Designing a minibinder against GADD45 gamma

The helical site considered here on GADD45 gamma (growth arrest and DNA damage-inducible protein) mixes aliphatic and aromatic side chains with polar and charged ones. A binder must fit the greasy surface closely while compensating any polar group that it cuts off from water. Our candidate is a helical minibinder of 65 residues. All structures and changes in binding are computed, not measured.

Target sequence: MTLEETQGQEPVPAGKDWMQGAGKALHELLVSAQRRGCLTAGVYESAKLMNVDPDNVAFCVLAADEEDEGDIALQIHFTLIQAFCCENDIDIVRVSDLPKLAAALGSGEESGEPRDLHCILITNPNEDGWKDPSLEKLNCFCEESRNINEWVPTIALPE

Starting binder: NLWMRRFRRLLRRFGGRRVARFVARMFEEHIRRYPNSEEKQRALFEHTEEFLEILYPAEAARRNG

Predicted complex (target, then binder):
């Protein structure tokens, strides 16, 4: 059932389902943050928000496909964003499946133009009384990843 | 290398920041990957400078002379 005899709650052992839990939590966070107006998409849009109020940034997602490996500007932007997040204690993950990310956020097609999804910021609402269980799970996931020296872990979105 | 020298000069503008180490490592790896492409090395320098000015506008503003 569990490696550690979970307290009758999660049947999930450490080996196989912890990554699925992070992916589900990320999907839920993205959907909820967009619904609340707490989601910013775009590399340049994110950079501007980070420098104005880094303490308001709750989470960062970097997303790239194999096609993006040859894009030197994007690789530079990713490196600088990662360094910024490390400096400001902002939890950050990578996603390698842009179509799944776009599908998770698909209600954003009102402009008719694709958004830049290479960087996504999730900000806190006005007040710290807000608690998002998916964000808490992801913060724990990032902390555990740092314990095994994975500072920017990769998450697979569900489906 | 000319672009390594220009790049090190750029990094001094931001040398009090942890970001300078990340950028230095990225630049060294990029030059190793594309040692014969002045175009790619110039693009690396220019995009790095531009984006640092967005992320660290106070640091960029202080280096006027």

Each design is built from, and compared with, the best so far, called the incumbent. Replacements are always in the binder.

1. The first design combines L44K and E50D in helix 3. L44 rests against target I72 and I76, while E50 grazes target Y44. Swapping in this pair is predicted to give a much weaker binder. No reliable bound arrangement emerges. Putting a charge against aliphatic side chains is a plausible cause, though the replacements are not tested separately.

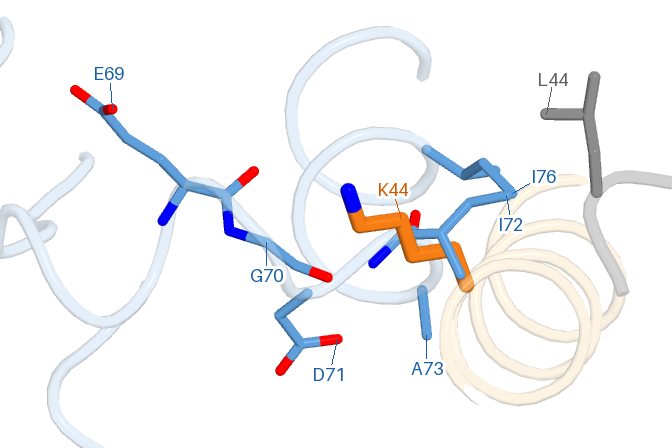
L44K, laid onto the earlier design's pose, with the old side chain gray, the new one orange and target residues, including I72 and I76, blue. Throughout, dashed lines are the polar contacts of just the one model drawn; the discussion ignores those that don't recur across predictions.

2. F51R replaces a helix 3 phenylalanine nestled among target V43, Y44, A47, H77, L80 and I81. By prediction, it leaves the binder holding the target far less tightly. The complex cannot be modelled with confidence, probably because this largely nonpolar pocket offers little to a buried charge.

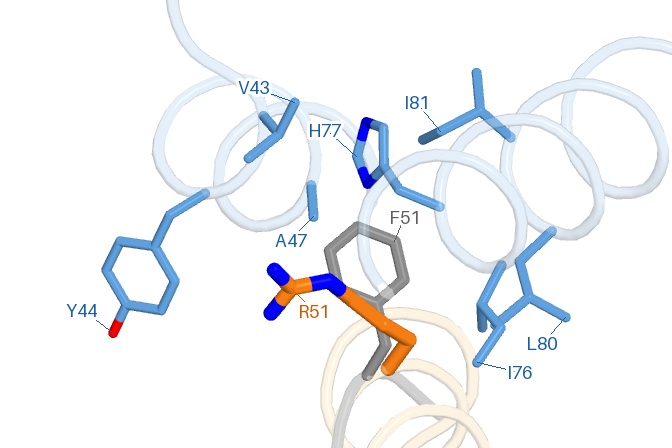
F51R among target V43, Y44, H77 and L80.

3. H47V changes a helix 3 histidine that only brushes target A73. The binder carrying it roughly matches the incumbent in predicted binding and is not kept. Valine meets target A73, I76 and H77, and binder E50 gains a hydrogen bond to target Y44, but binder L44 loses target I72. These changes may cancel.

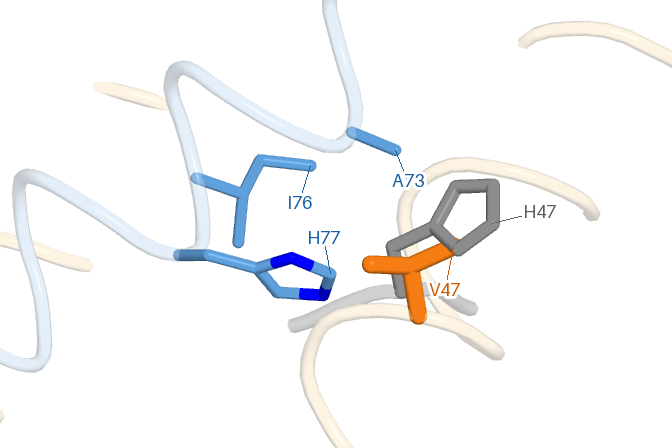
H47V beside target A73, I76 and H77.

4. F51V puts a small, branched side chain in place of the ring lying between target Y44, H77 and L80. This swap is expected to give a weaker binder. Its placement on the target is uncertain; valine is hydrophobic but presumably too short to fill the pocket.

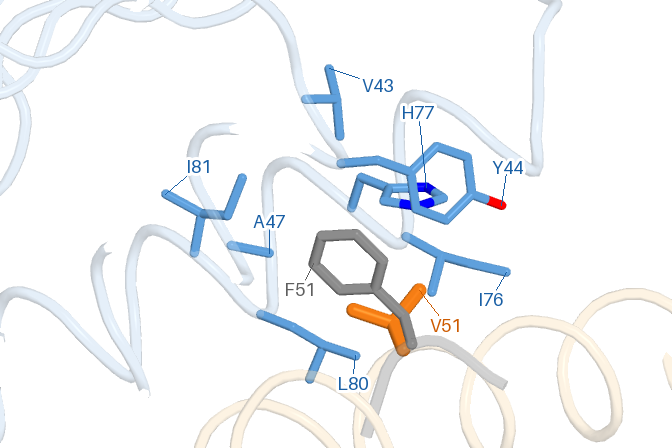
F51V among target V43, Y44, H77 and L80.

5. R17S removes a helix 2 salt bridge to target E87, while E50R reverses a charge at the edge of target Y44. The pair is predicted to leave binding about as tight, so the incumbent stays. S17 has no lasting contact, R50 leans on Y44, and binder R33 reaches target I72 and the G70 backbone. The bridge may be dispensable, or the new contacts may offset its loss.

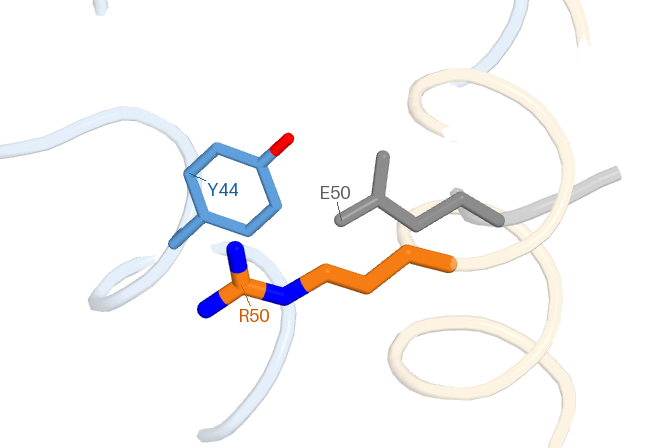
E50R beside target Y44.

6. F51L exchanges the ring in the pocket around target H77 for leucine. This design falls behind the incumbent in predicted binding. Leucine keeps target V43, Y44, H77 and L80 but misses A47 and I81, and binder L55 loses target M50. Incomplete filling seems costly in this background.

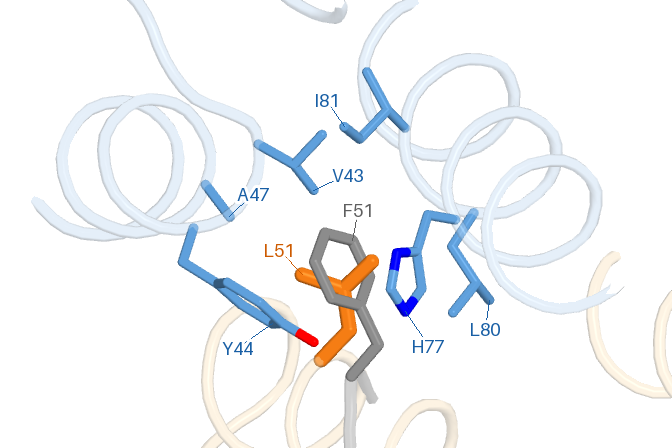
F51L among target Y44, A47, H77 and I81.

7. H47D introduces aspartate where histidine lightly touches target A73. Swapping it in is predicted to make a much stronger binder, which becomes the incumbent. D47 hydrogen-bonds to target Y44 and H77, and binder V23 picks up target T79. Since valine added packing here without benefit, satisfying these polar ring groups is the likely advantage.

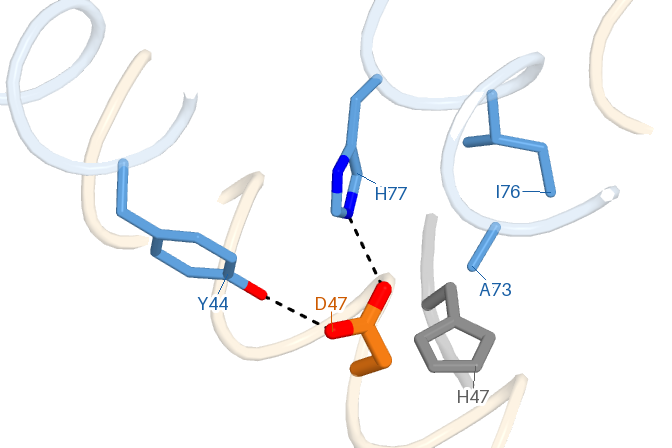
H47D with target Y44, A73, I76 and H77.

8. F51L now joins D47, again replacing the ring that spans the pocket from target V43 to I81. By prediction, the binder holds on about as tightly, and F51 is retained. Leucine still misses target A47 and I81, but binder R33, D47 and T48 gain packing against target I72, H77 and I76, respectively. Support from D47 may explain why the same replacement fares differently here.

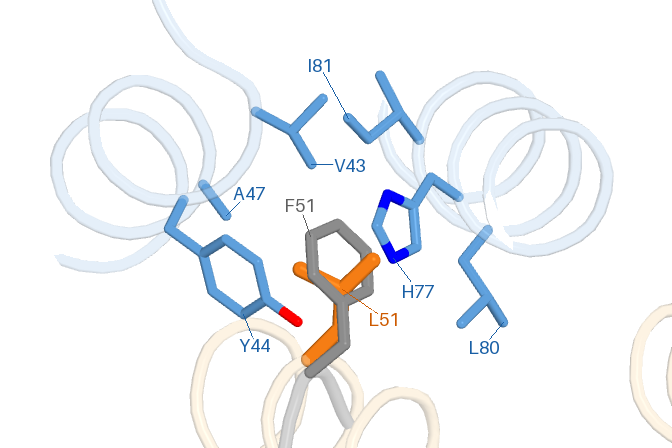
F51L with target V43, A47, L80 and I81.

9. L55E and Y56H alter neighbours. L55, in helix 3, contacts target A47, M50, L80 and F84; Y56, in the following loop, lies against target F84 and hydrogen-bonds to E87. The binder carrying both falls far below the incumbent in predicted binding. No dependable pose is found. A carboxylate probably suits this greasy patch poorly, though the histidine may contribute.

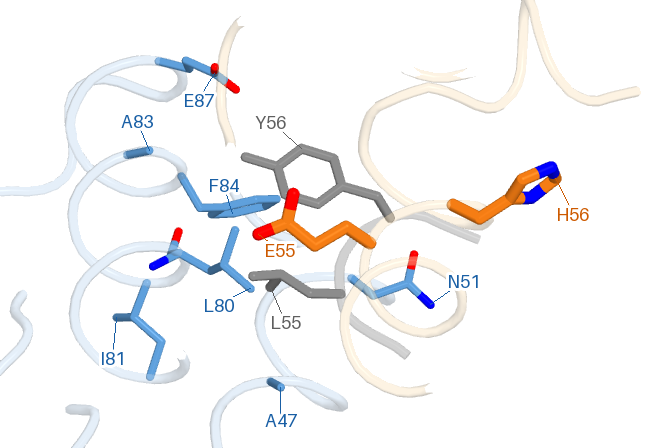
L55E and Y56H, laid onto the earlier design's pose, near target L80, F84 and E87.

10. M26V shortens a helix 2 residue touching target Q75, I76 and T79, while F51Y adds a hydroxyl to the ring beside target V43. Together they are expected to make a much weaker binder. V26 keeps only I76, whereas Y51 preserves the ring's contacts and hydrogen-bonds to the V43 backbone. Lost methionine packing or the cost of burying a hydroxyl could outweigh that bond.

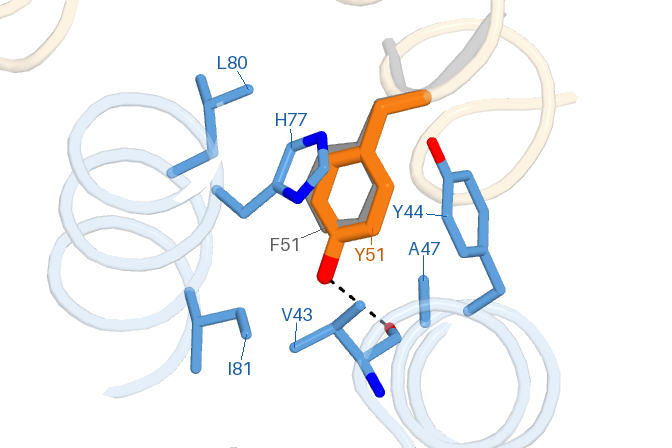
F51Y among target V43, Y44, H77 and I81.

11. E50N changes a residue now resting on target Y44, and L55A trims the leucine touching target A47, M50, L80 and F84. The pair is predicted to loosen binding. N50 only skims Y44. A55 retains F84 and forms a backbone hydrogen bond to target N51, while binder Y56 loses its bond to target E87. Reduced hydrophobic burial is a likely contributor.

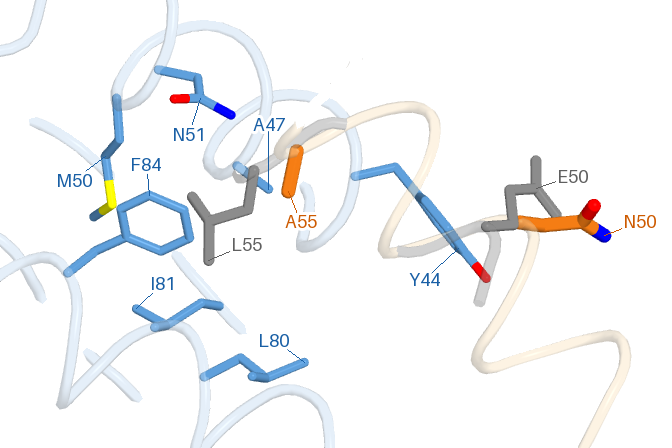
L55A and E50N near target Y44, M50, N51 and F84.

12. V23I enlarges a helix 2 valine against target I76, T79 and L80, while F51K replaces the ring between target Y44 and L80. This design trails the incumbent by a wide margin in computed binding. I23 keeps valine's partners, but K51 touches only target H77, and binder D47 and E50 lose their interactions with Y44. Lysine is the likelier cause, given the result with arginine.

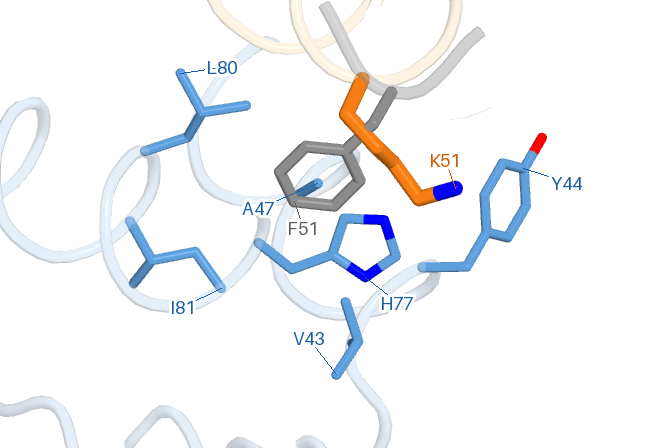
F51K among target Y44, H77, L80 and I81.

13. F22Q replaces a helix 2 ring that scarcely reaches target T79. Swapping in glutamine is predicted to give a stronger binder, and it is carried forward with D47. Q22 settles against T79, and binder M26 gains target I72. A flexible polar side chain may suit the threonine's surroundings better than a poorly buried ring.

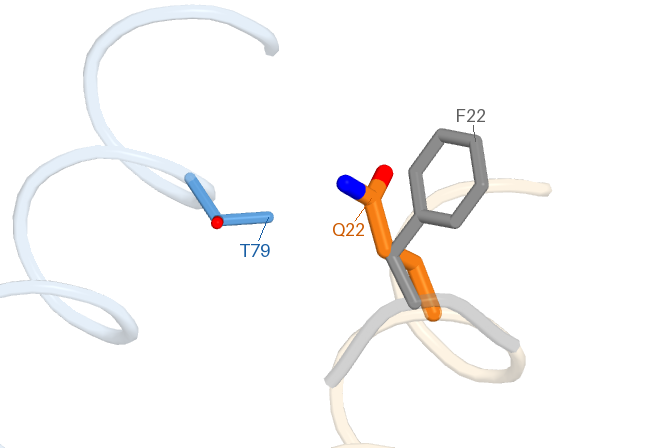
F22Q beside target T79.

14. R17S and L55S put serines in place of the salt bridge to target E87 and the leucine on target A47, M50, L80 and F84. The modelled result is far looser binding. S17 finds no steady partner and S55 keeps only A47. Binder Y56 also loses its packing on F84, and binder V19 leaves target T79 and L80. Because R17S was tolerated in design 5, suspicion falls mainly on L55S.

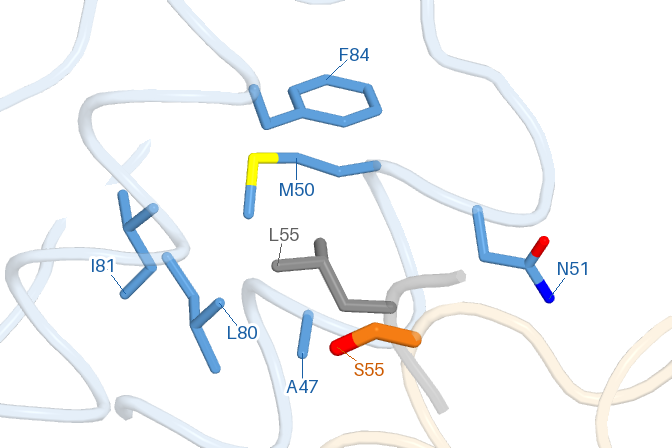
L55S with target A47, M50, L80 and F84.

15. Y56V removes the loop tyrosine that lies on target F84 and hydrogen-bonds to its backbone and to target E87. The binder carrying it underperforms the incumbent in predicted binding. Valine makes no persistent contact, and the binder's R17 salt bridge and some V19 packing disappear. New contacts from binder F14 and T48 apparently cannot replace tyrosine's reach and hydroxyl.

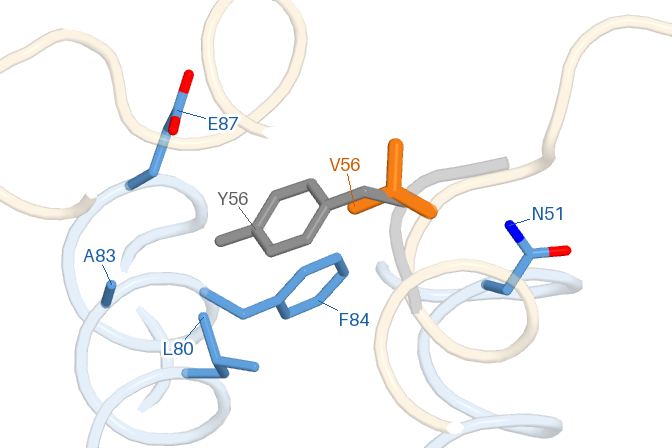
Y56V near target A83, F84 and E87.

16. I54N places an amide in helix 3 where isoleucine covers target Y44, A47 and K48. The swap is expected to give an about equally good binder and is not adopted. N54 only grazes those residues and target N51. Binder D47 gains a backbone hydrogen bond to Y44, while binder Y56 loses its bond to target E87. Position 54 probably lies at the rim, where polar groups can stay hydrated.

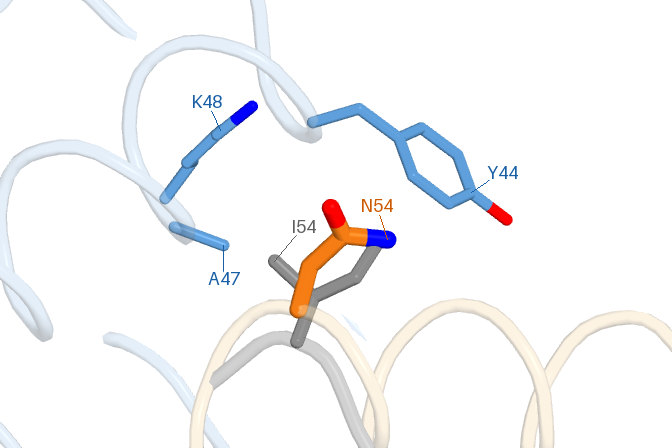
I54N beside target Y44, A47 and K48.

17. L55Y substitutes an aromatic ring for the leucine against target A47, M50, L80 and F84. By prediction, the binder grips much less tightly. Y55 keeps only A47 and F84, and despite some new contacts elsewhere, binder V19 and V23 lose target L80. Tyrosine may be too bulky, shifting the neighbouring helix.

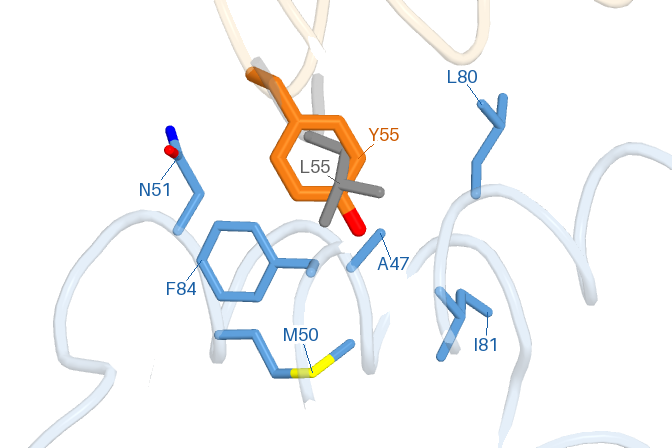
L55Y with target A47, M50, L80 and F84.

18. G15L adds a side chain at a loop position with no stable target contact, and V23I extends the valine on target I76 and L80. The binder carrying both outperforms the incumbent in predicted binding and succeeds it. L15 reaches L80, I23 adds target T79, and binder R33 engages target G70 and I72, although the binder's R17 salt bridge and some V19 packing are lost. Fuller hydrophobic coverage probably helps, but neither replacement can be credited alone.

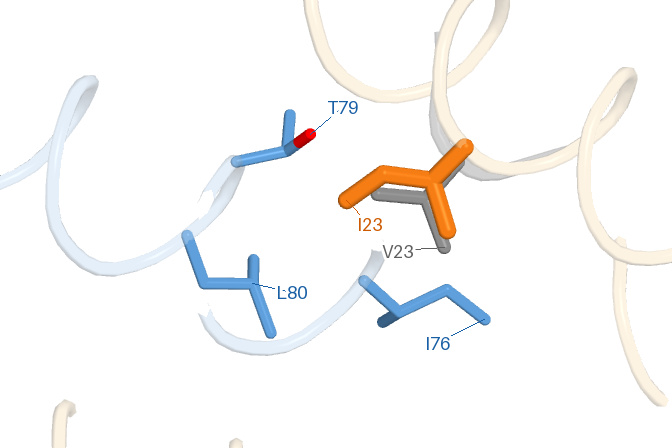
V23I against target I76, T79 and L80.

The best design overall is design 18, which carries G15L, F22Q, V23I and H47D. It is predicted to bind far better than the start, with a confidently modelled interface.

Final binder: NLWMRRFRRLLRRFLGRRVARQIARMFEEHIRRYPNSEEKQRALFEDTEEFLEILYPAEAARRNG

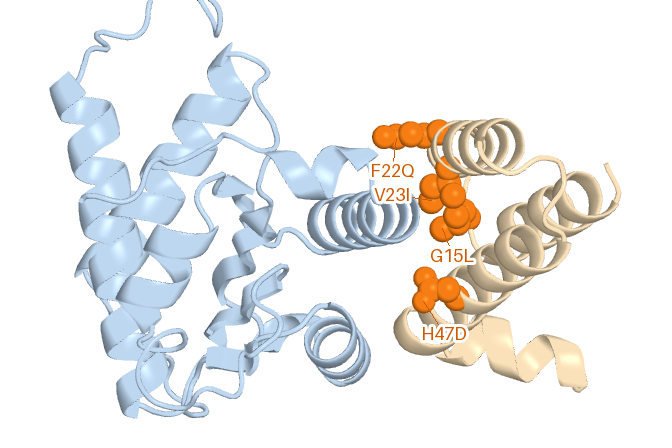
The final complex, with the target pale blue, the binder pale orange and side chains that differ from the start as orange spheres.

Against this target, the predictions favor a fitted hydrophobic core with polar partners around it. Binder F51 fills the pocket around target Y44, H77 and L80, with leucine an adequate substitute only in the design that also has D47. Binder L55 covers the patch by target M50 and F84, and Y56 links F84 with target E87. The largest predicted gain comes from aspartate at binder position 47, hydrogen-bonded to target Y44 and H77. On the binder's other contacting helix and its preceding loop, the predictions favor glutamine at 22 and the aliphatic pair L15 and I23.

Binder position 54 tolerates asparagine, and the R17 salt bridge appears optional. The predictions argue against positive charge or a small side chain at 51, and against tyrosine at 55. With less certainty, because the evidence comes from paired replacements, they also discourage small or charged residues at 55, lysine at 44, and combining M26V with F51Y.